Biochemist: The target is ribosome maturation factor RimP from Desulfonatronum.

Target sequence: MPVVHGLGLDLWGLEYLPLGRKALIRIYIDAESGATIDQCAMVSRQLGPALEIDERLPGAFNLEVSSPGLERRFFKPEQLQGYLGRTVQAQLHEPLEGCKSYRGELSAVDGSTVTLVENGASVALDWDQIKKIHLVHAF

Starting minibinder: MKKRDYDVVLKINIEKKFGGIKFDLEVYENGKLIYEFKDKDPFYSSSRKKALKKLFKKIKKEIDYVKKIKNQ

Predicted complex (target, then binder):
Amino acid sequence: MPVVHGLGLDLWGLEYLPLGRKALIRIYIDAESGATIDQCAMVSRQLGPALEIDERLPGAFNLEVSSPGLERRFFKPEQLQGYLGRTVQAQLHEPLEGCKSYRGELSAVDGSTVTLVENGASVALDWDQIKKIHLVHAF
Amino acid sequence: MKKRDYDVVLKINIEKKFGGIKFDLEVYENGKLIYEFKDKDPFYSSSRKKALKKLFKKIKKEIDYVKKIKNQ
């Protein structure tokens, strides 16, 4: 779906979830202080052309436009660069050393390699091994 | 923890039914519902492009109204 890259520099990420008879489209927009209603409105206005060319949209769908939230999901390795030192959780496509999930402090991002530290031990993950990675919010 | 909460979330349910195209809108600010709109005037359009353009024009009208309220 080549559709939403053209929405510009405000786009943090996109999720498309086909849920049977409906589709859910989640669009995350980034701002350091959170998404404003103006930014959400601007993204919503630009969706018309993008949705026009996606023939897979059913007759009913839900559209959500928001900031990424407290447990921010990352969609490219470059996005992690500003979050070194934060605790993240990575879910993998396939187990690595018997584990499909790794949780730890983000210690390095080098190209497509993401390094986490858990209990003093480092684990290096390639971006293509990662299904989903997000911040863990600690209270 | 205000800097960690969502600032604004738009939730838009869009349906194409026999009576035309309609939408419901919910606007959340910091997790609290601050505006809800249920479309009572579904419309028809001869093309998908025109239908989506008109739909998002109606949505923009409601969002502009929310912005107007907030700036008072």
């Amino acid at each position: 779906m080549p559709v939403v890259h053209g929405l510009g520099l405000d786009l943090w990420g996109l999720e498309y979830l086909p849920l049977g008879r409906k589709a859910l489209i989640r669009i995350y927009i980034d701002a350091e202080s959170g998404a404003t209603i103006d930014q959400c409105a601007m993204v919503s206005r630009q969706l018309g052309p993008a949705l026009e060319i996606d023939e897979r949209l059913p007759g009913a769908f839900n559209l959500e436009v928001s900031s990424p939230g407290l447990e921010r999901r990352f969609f490219k390795p470059e996005q992690l660069q500003g979050y070194l030192g934060r605790t993240v959780q990575a879910q993998l496509h396939e187990p690595l050393e018997g584990c499909k999930s790794y949780r730890g402090e983000l210690s390095a991002v080098d190209g497509s390699t993401v390094t986490l530290v858990e209990n003093g031990a480092s684990v290096a993950l390639d971006w293509d091994q990662i299904k989903k990675i997000h911040l863990v919010h600690a209270f | 923890m205000k800097k960690r909460d969502y600032d604004v979330v738009l939730k838009i349910n869009i349906e194409k039914k026999f009576g035309g195209i309609k939408f419901d809108l919910e606007v959340y600010e910091n997790g609290k519902l601050i505006y809800e709109f249920k479309d009572k005037d579904p419309f028809y359009s001869s093309s998908r492009k025109k239908a989506l353009k008109k739909l998002f024009k109606k949505i923009k009208k409601e969002i502009d109204y929310v912005k107007k309220i907030k700036n008072q």

Structural biologist: All structures here are predicted, and every binding outcome is computed from them rather than measured.

Biochemist: The first round mutates the binder with M1->L, L10->N and F56->S. What happens?

Structural biologist: The starting design has no dependable placement on RimP, so its contacts are unknown. Predicted binding is weaker. The variant is equally unplaced, leaving no contacts to explain why.

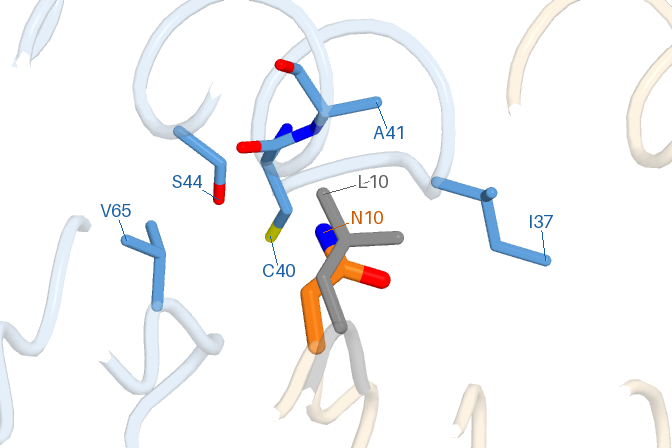
Binder L10->N is shown near target I37, C40, A41 and V65, with the old side chain gray, the new one orange and target residues blue. Only one of the repeated predictions is pictured each time, with dashes for its possible hydrogen bonds; the text follows the consensus of the predictions, so the two can differ.

Biochemist: Back on the starting design, what about R4->Y, D5->Y and R48->K?

Structural biologist: Their original contacts are also unknown. This variant is predicted to bind worse, again without a reliable pose, so the start remains our template.

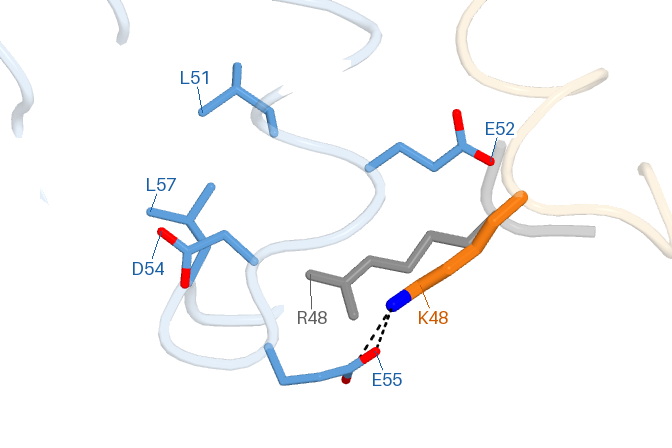
Binder R48->K is shown near target L51, E52 and E55.

Biochemist: And V9->A, N13->R and I63->V?

Structural biologist: Again there are no old contacts to compare. Predicted binding is much stronger, and this becomes the template. A defined pose appears: binder A9 rests on target S66, binder R13 grazes target F61 and N62, and binder V63 meets target I37 and A41. Smaller side chains may let the binder's first strand and second helix settle closer, but no mutation can be credited alone.

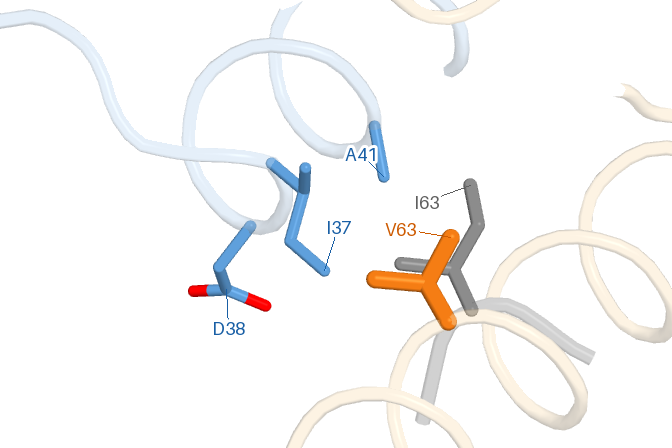
Binder I63->V is shown near target I37, D38 and A41.

Biochemist: What do L10->M, I14->L and E15->M do?

Structural biologist: In the binder's first strand, L10 contacts target C40 and A41 and pairs its backbone with target V65. Binder I14 pairs with target F61, and binder E15 touches target A60. The variant is predicted to bind far more weakly. It has no reliable pose, perhaps because the reshaped hydrophobic side chains fit poorly along the paired strands.

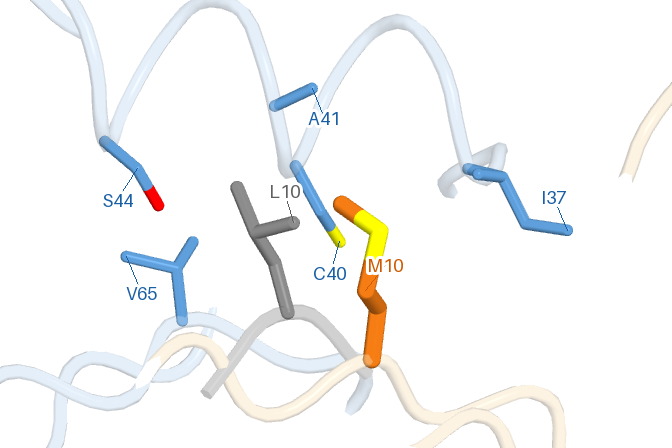
Binder L10->M is shown near target C40, A41 and V65.

Biochemist: How about A9->G, R48->K and L52->N?

Structural biologist: Binder A9 sits on target S66; from the binder's second helix, R48 brushes target E52 and L52 leans against it. Predicted binding is much weaker, with no settled placement. Flexible glycine may loosen the strand, while asparagine removes hydrophobic surface from the helix.

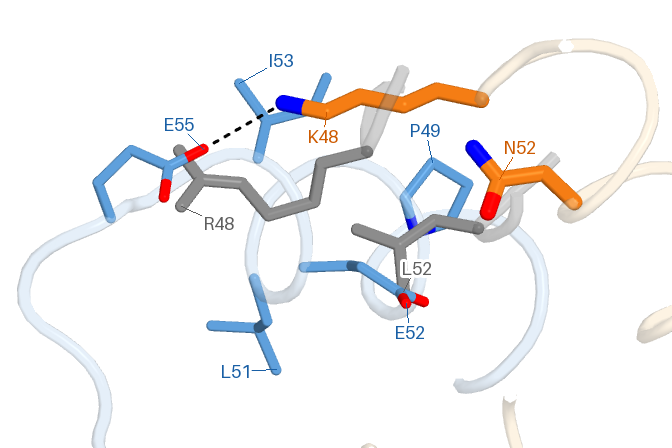
Binder L52->N and R48->K are shown near target P49, E52 and I53.

Biochemist: What comes of L10->I, I12->L and R48->K?

Structural biologist: Binder L10 lies against target C40 and A41, binder I12 touches and backbone-pairs with target L63, and binder R48 skims target E52. This one is predicted to bind far worse. The pose becomes uncertain despite similar chemistry, suggesting that side-chain shape matters.

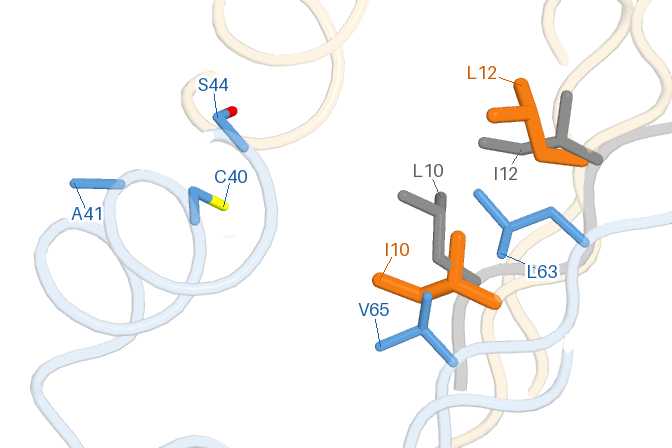
Binder L10->I and I12->L are shown near target C40, A41, L63 and V65.

Biochemist: And M1->D, K2->V and I12->W?

Structural biologist: Binder M1 touches target F139, binder K2 has no lasting partner, and binder I12 meets target L63. Predicted binding is far weaker, and the placement is lost. Tryptophan may crowd the paired strands, though the terminal mutations could contribute.

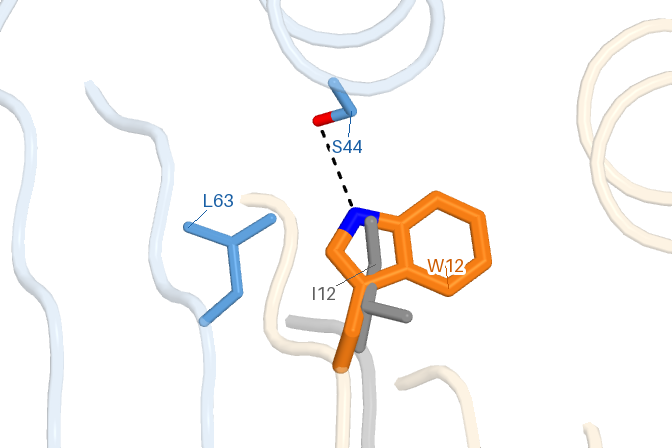
Binder I12->W is shown near target S44 and L63.

Biochemist: What about D5->W with Y6->L?

Structural biologist: In the binder's first helix, D5 touches target L70 and shares a backbone hydrogen bond with it, while binder Y6 rests on target S66. The pair is predicted to bind much more weakly. No clear pose remains; possibly this helix no longer fits beside the target loop.

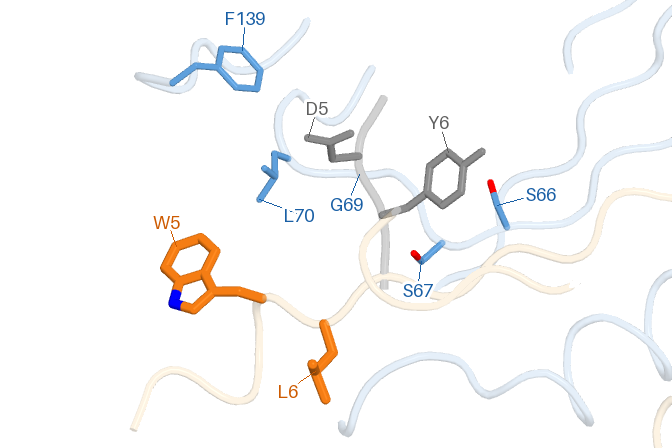
Binder D5->W and Y6->L are overlaid on the template's pose near target S66, S67 and L70.

Biochemist: How does the round with R4->Q and K67->P go?

Structural biologist: Binder R4 grazes target S66, and binder K67 forms a salt bridge with target D38. Predicted binding is weaker. Neither new residue keeps a steady contact; binder K60 also loses its bridge to target D38, and binder V63 leaves target I37. Proline removes a positive charge and probably disturbs the helix.

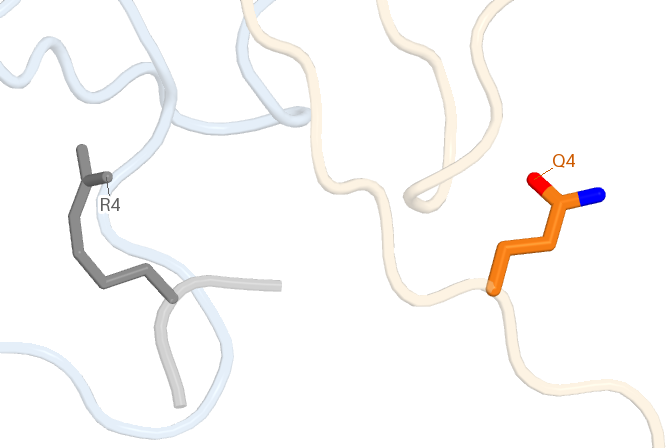
Binder R4->Q is shown with the old binder overlaid on the new pose and no target residue close enough to draw.

Biochemist: And K11->Y, V27->F and D64->Y?

Structural biologist: Binder K11 lies against target E64, the binder's second-strand V27 touches target I37, and binder D64 sits near the similarly charged target D38. The design is predicted to bind much worse. It has no dependable pose, so the aromatic bulk may outweigh any relief of repulsion.

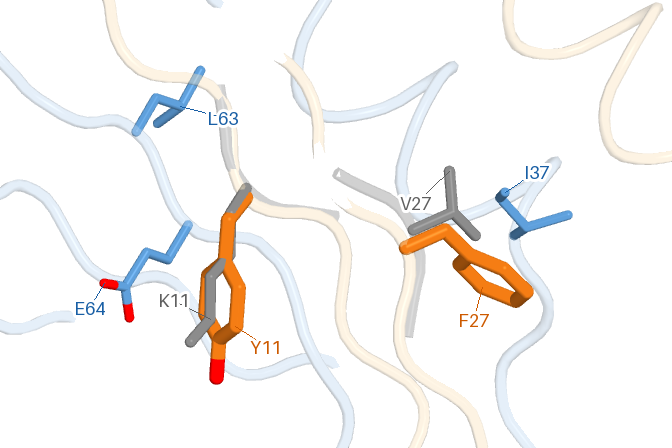
Binder K11->Y and V27->F are shown near target I37, L63 and E64.

Biochemist: What follows from R4->Q, I12->L and F56->H?

Structural biologist: Binder R4 skims target S66, binder I12 pairs with target L63, and binder F56 nestles among target S44, R45, L51 and L63. Predicted binding is far weaker, without a defined placement. Polar histidine may fill that site poorly, and I12->L, shared with another much weaker variant, is also suspect.

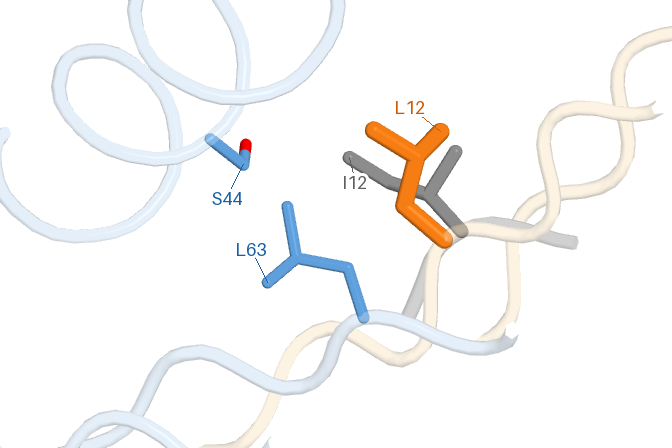
Binder I12->L is shown near target S44 and L63.

Biochemist: How about A9->V, V63->K and D64->K?

Structural biologist: Binder A9 touches target S66, binder V63 covers target I37 and A41, and binder D64 neighbors target D38. This variant is predicted to bind far more weakly. Its pose is unresolved. Lysine on a hydrophobic patch is a plausible cause, as is restoring the larger valine to the strand.

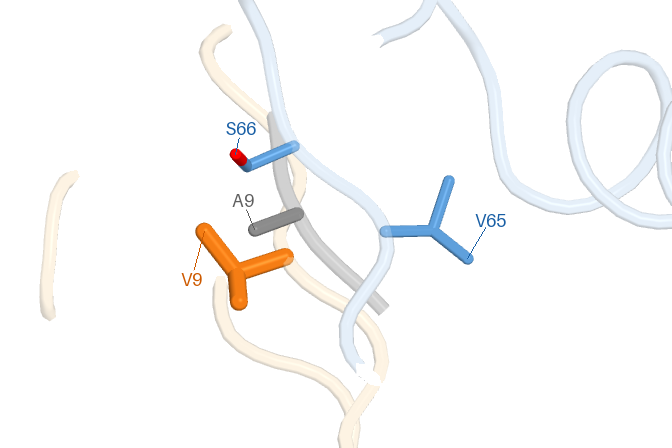
Binder A9->V is shown near target V65 and S66.

Biochemist: And E15->W, K16->Y and K67->R?

Structural biologist: Binder E15 touches target A60, binder K16 backbone-pairs with target G59, and binder K67 bridges to target D38. Predicted binding is much weaker. Yet those contacts survive, and the tyrosine adds packing against target G59. Binder K60 loses its bridge to target D38, but the contacts hardly explain so large a drop.

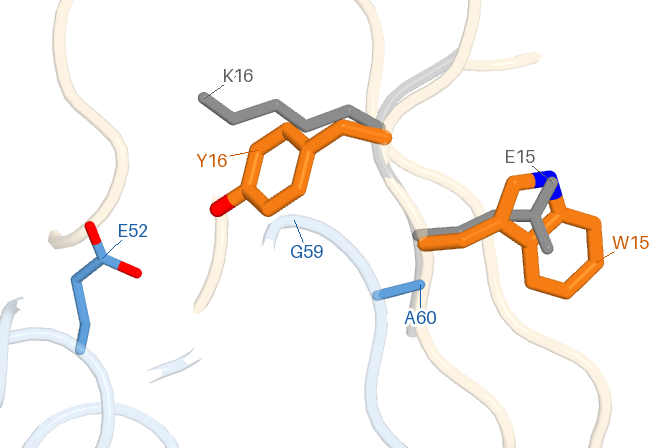
Binder K16->Y and E15->W are shown near target E52, G59 and A60.

Biochemist: What do E15->I and L52->Q do?

Structural biologist: Binder E15 rests on target A60, and binder L52 on target E52. The result is predicted to bind worse. The pose shifts, with the isoleucine grazing target G59 and the glutamine meeting target P49 and I53. Binder V8 leaves target A35, and binder K60 loses its bridge to target D38, so the shift may cost more than it gains.

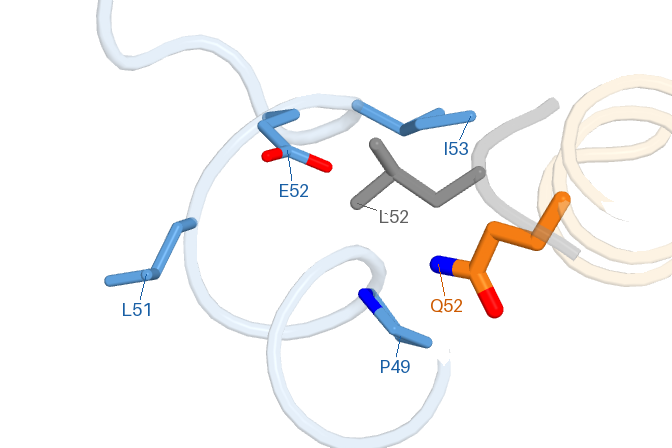
Binder L52->Q is shown near target P49, E52 and I53.

Biochemist: What about I14->V and D41->E?

Structural biologist: Binder I14 touches and backbone-pairs with target F61, while the binder's loop residue D41 has no steady partner. The variant is predicted to bind more tightly and becomes the template. Valine keeps those interactions, and the glutamate stays unengaged. Binder K53 and I59 gain target P49 and A41 respectively, though binder D5 stops packing against target L70 and binder K60 loses its salt bridge. A subtle reseating of the helix may be responsible.

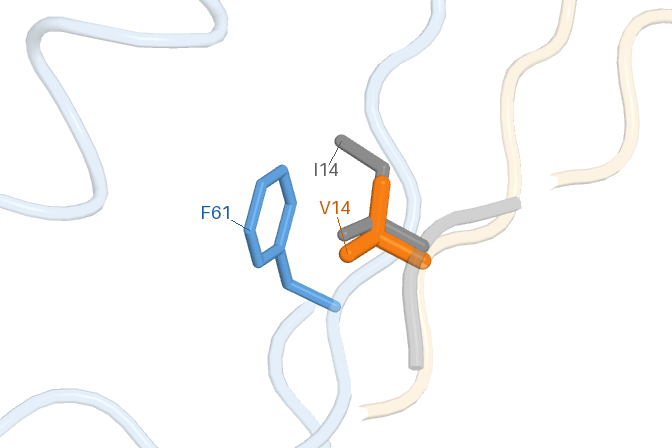
Binder I14->V is shown beside target F61.

Biochemist: And V14->I, D39->S and L55->V?

Structural biologist: Binder V14 pairs with target F61; the binder's loop D39 and helical L55 have no lasting target contacts. Predicted binding is stronger, making this the template. Isoleucine keeps the pairing and packing. Binder K57 now reaches target R45, and binder K60 regains its bridge to target D38 and touches target A41, which binder I59 leaves. The mutations may adjust the helix indirectly, but their effects cannot be separated.

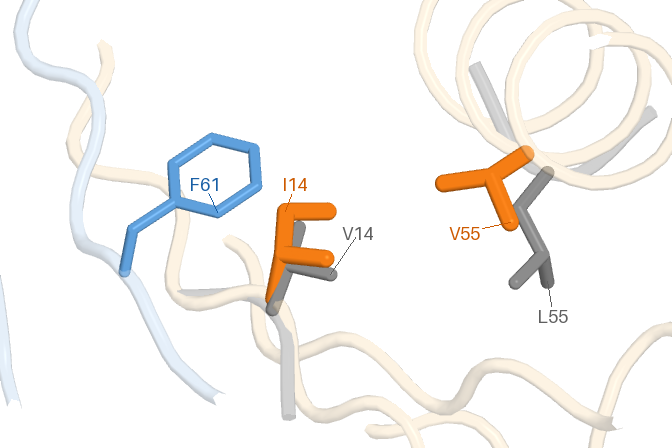
Binder V14->I and L55->V are shown with target F61.

Biochemist: Which design comes out best overall?

Structural biologist: That latest template, predicted to bind far better than the start. It carries V9->A, N13->R, D39->S, D41->E, L55->V and I63->V.

Final sequence: MKKRDYDVALKIRIEKKFGGIKFDLEVYENGKLIYEFKSKEPFYSSSRKKALKKVFKKIKKEVDYVKKIKNQ

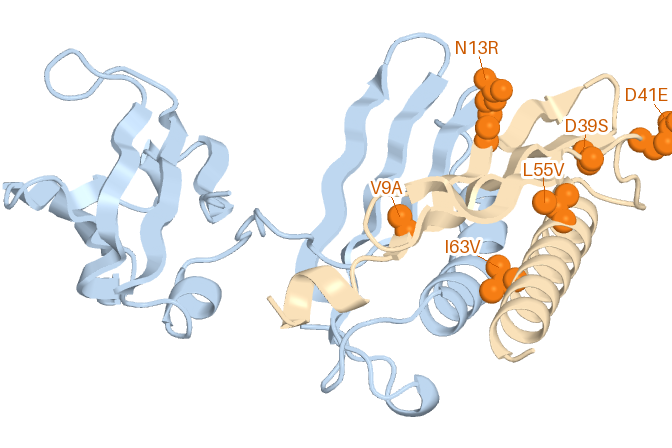
The whole final complex shows the target in pale blue and the binder in pale orange, with side chains that differ from the start as orange spheres.

Biochemist: So what does RimP want from a binder?

Structural biologist: The predictions favor a strand that extends the target's sheet, with binder V8, L10, I12, I14 and K16 hydrogen bonding through their backbones to target S67, V65, L63, F61 and G59 respectively. The preferred binders have small alanine at 9, leucine at 10, isoleucine at 12, and a beta-branched isoleucine or valine at 14.

Alongside, they favor a helix with hydrophobic contacts: binder L52 against target P49, aromatic F56 against target S44, R45 and L63, and compact V63 on target I37 and A41. Positive charges complement the acidic spots, with binder K16 and R48 bridging to target E52, and binder K60 and K67 to target D38.

Predicted binding is weaker in variants that add aromatic bulk to the strands, reshape binder positions 10 or 12, put polar residues at 52, 56 or 63, or place proline at 67. Because the mutations come in groups, these individual preferences remain inferences.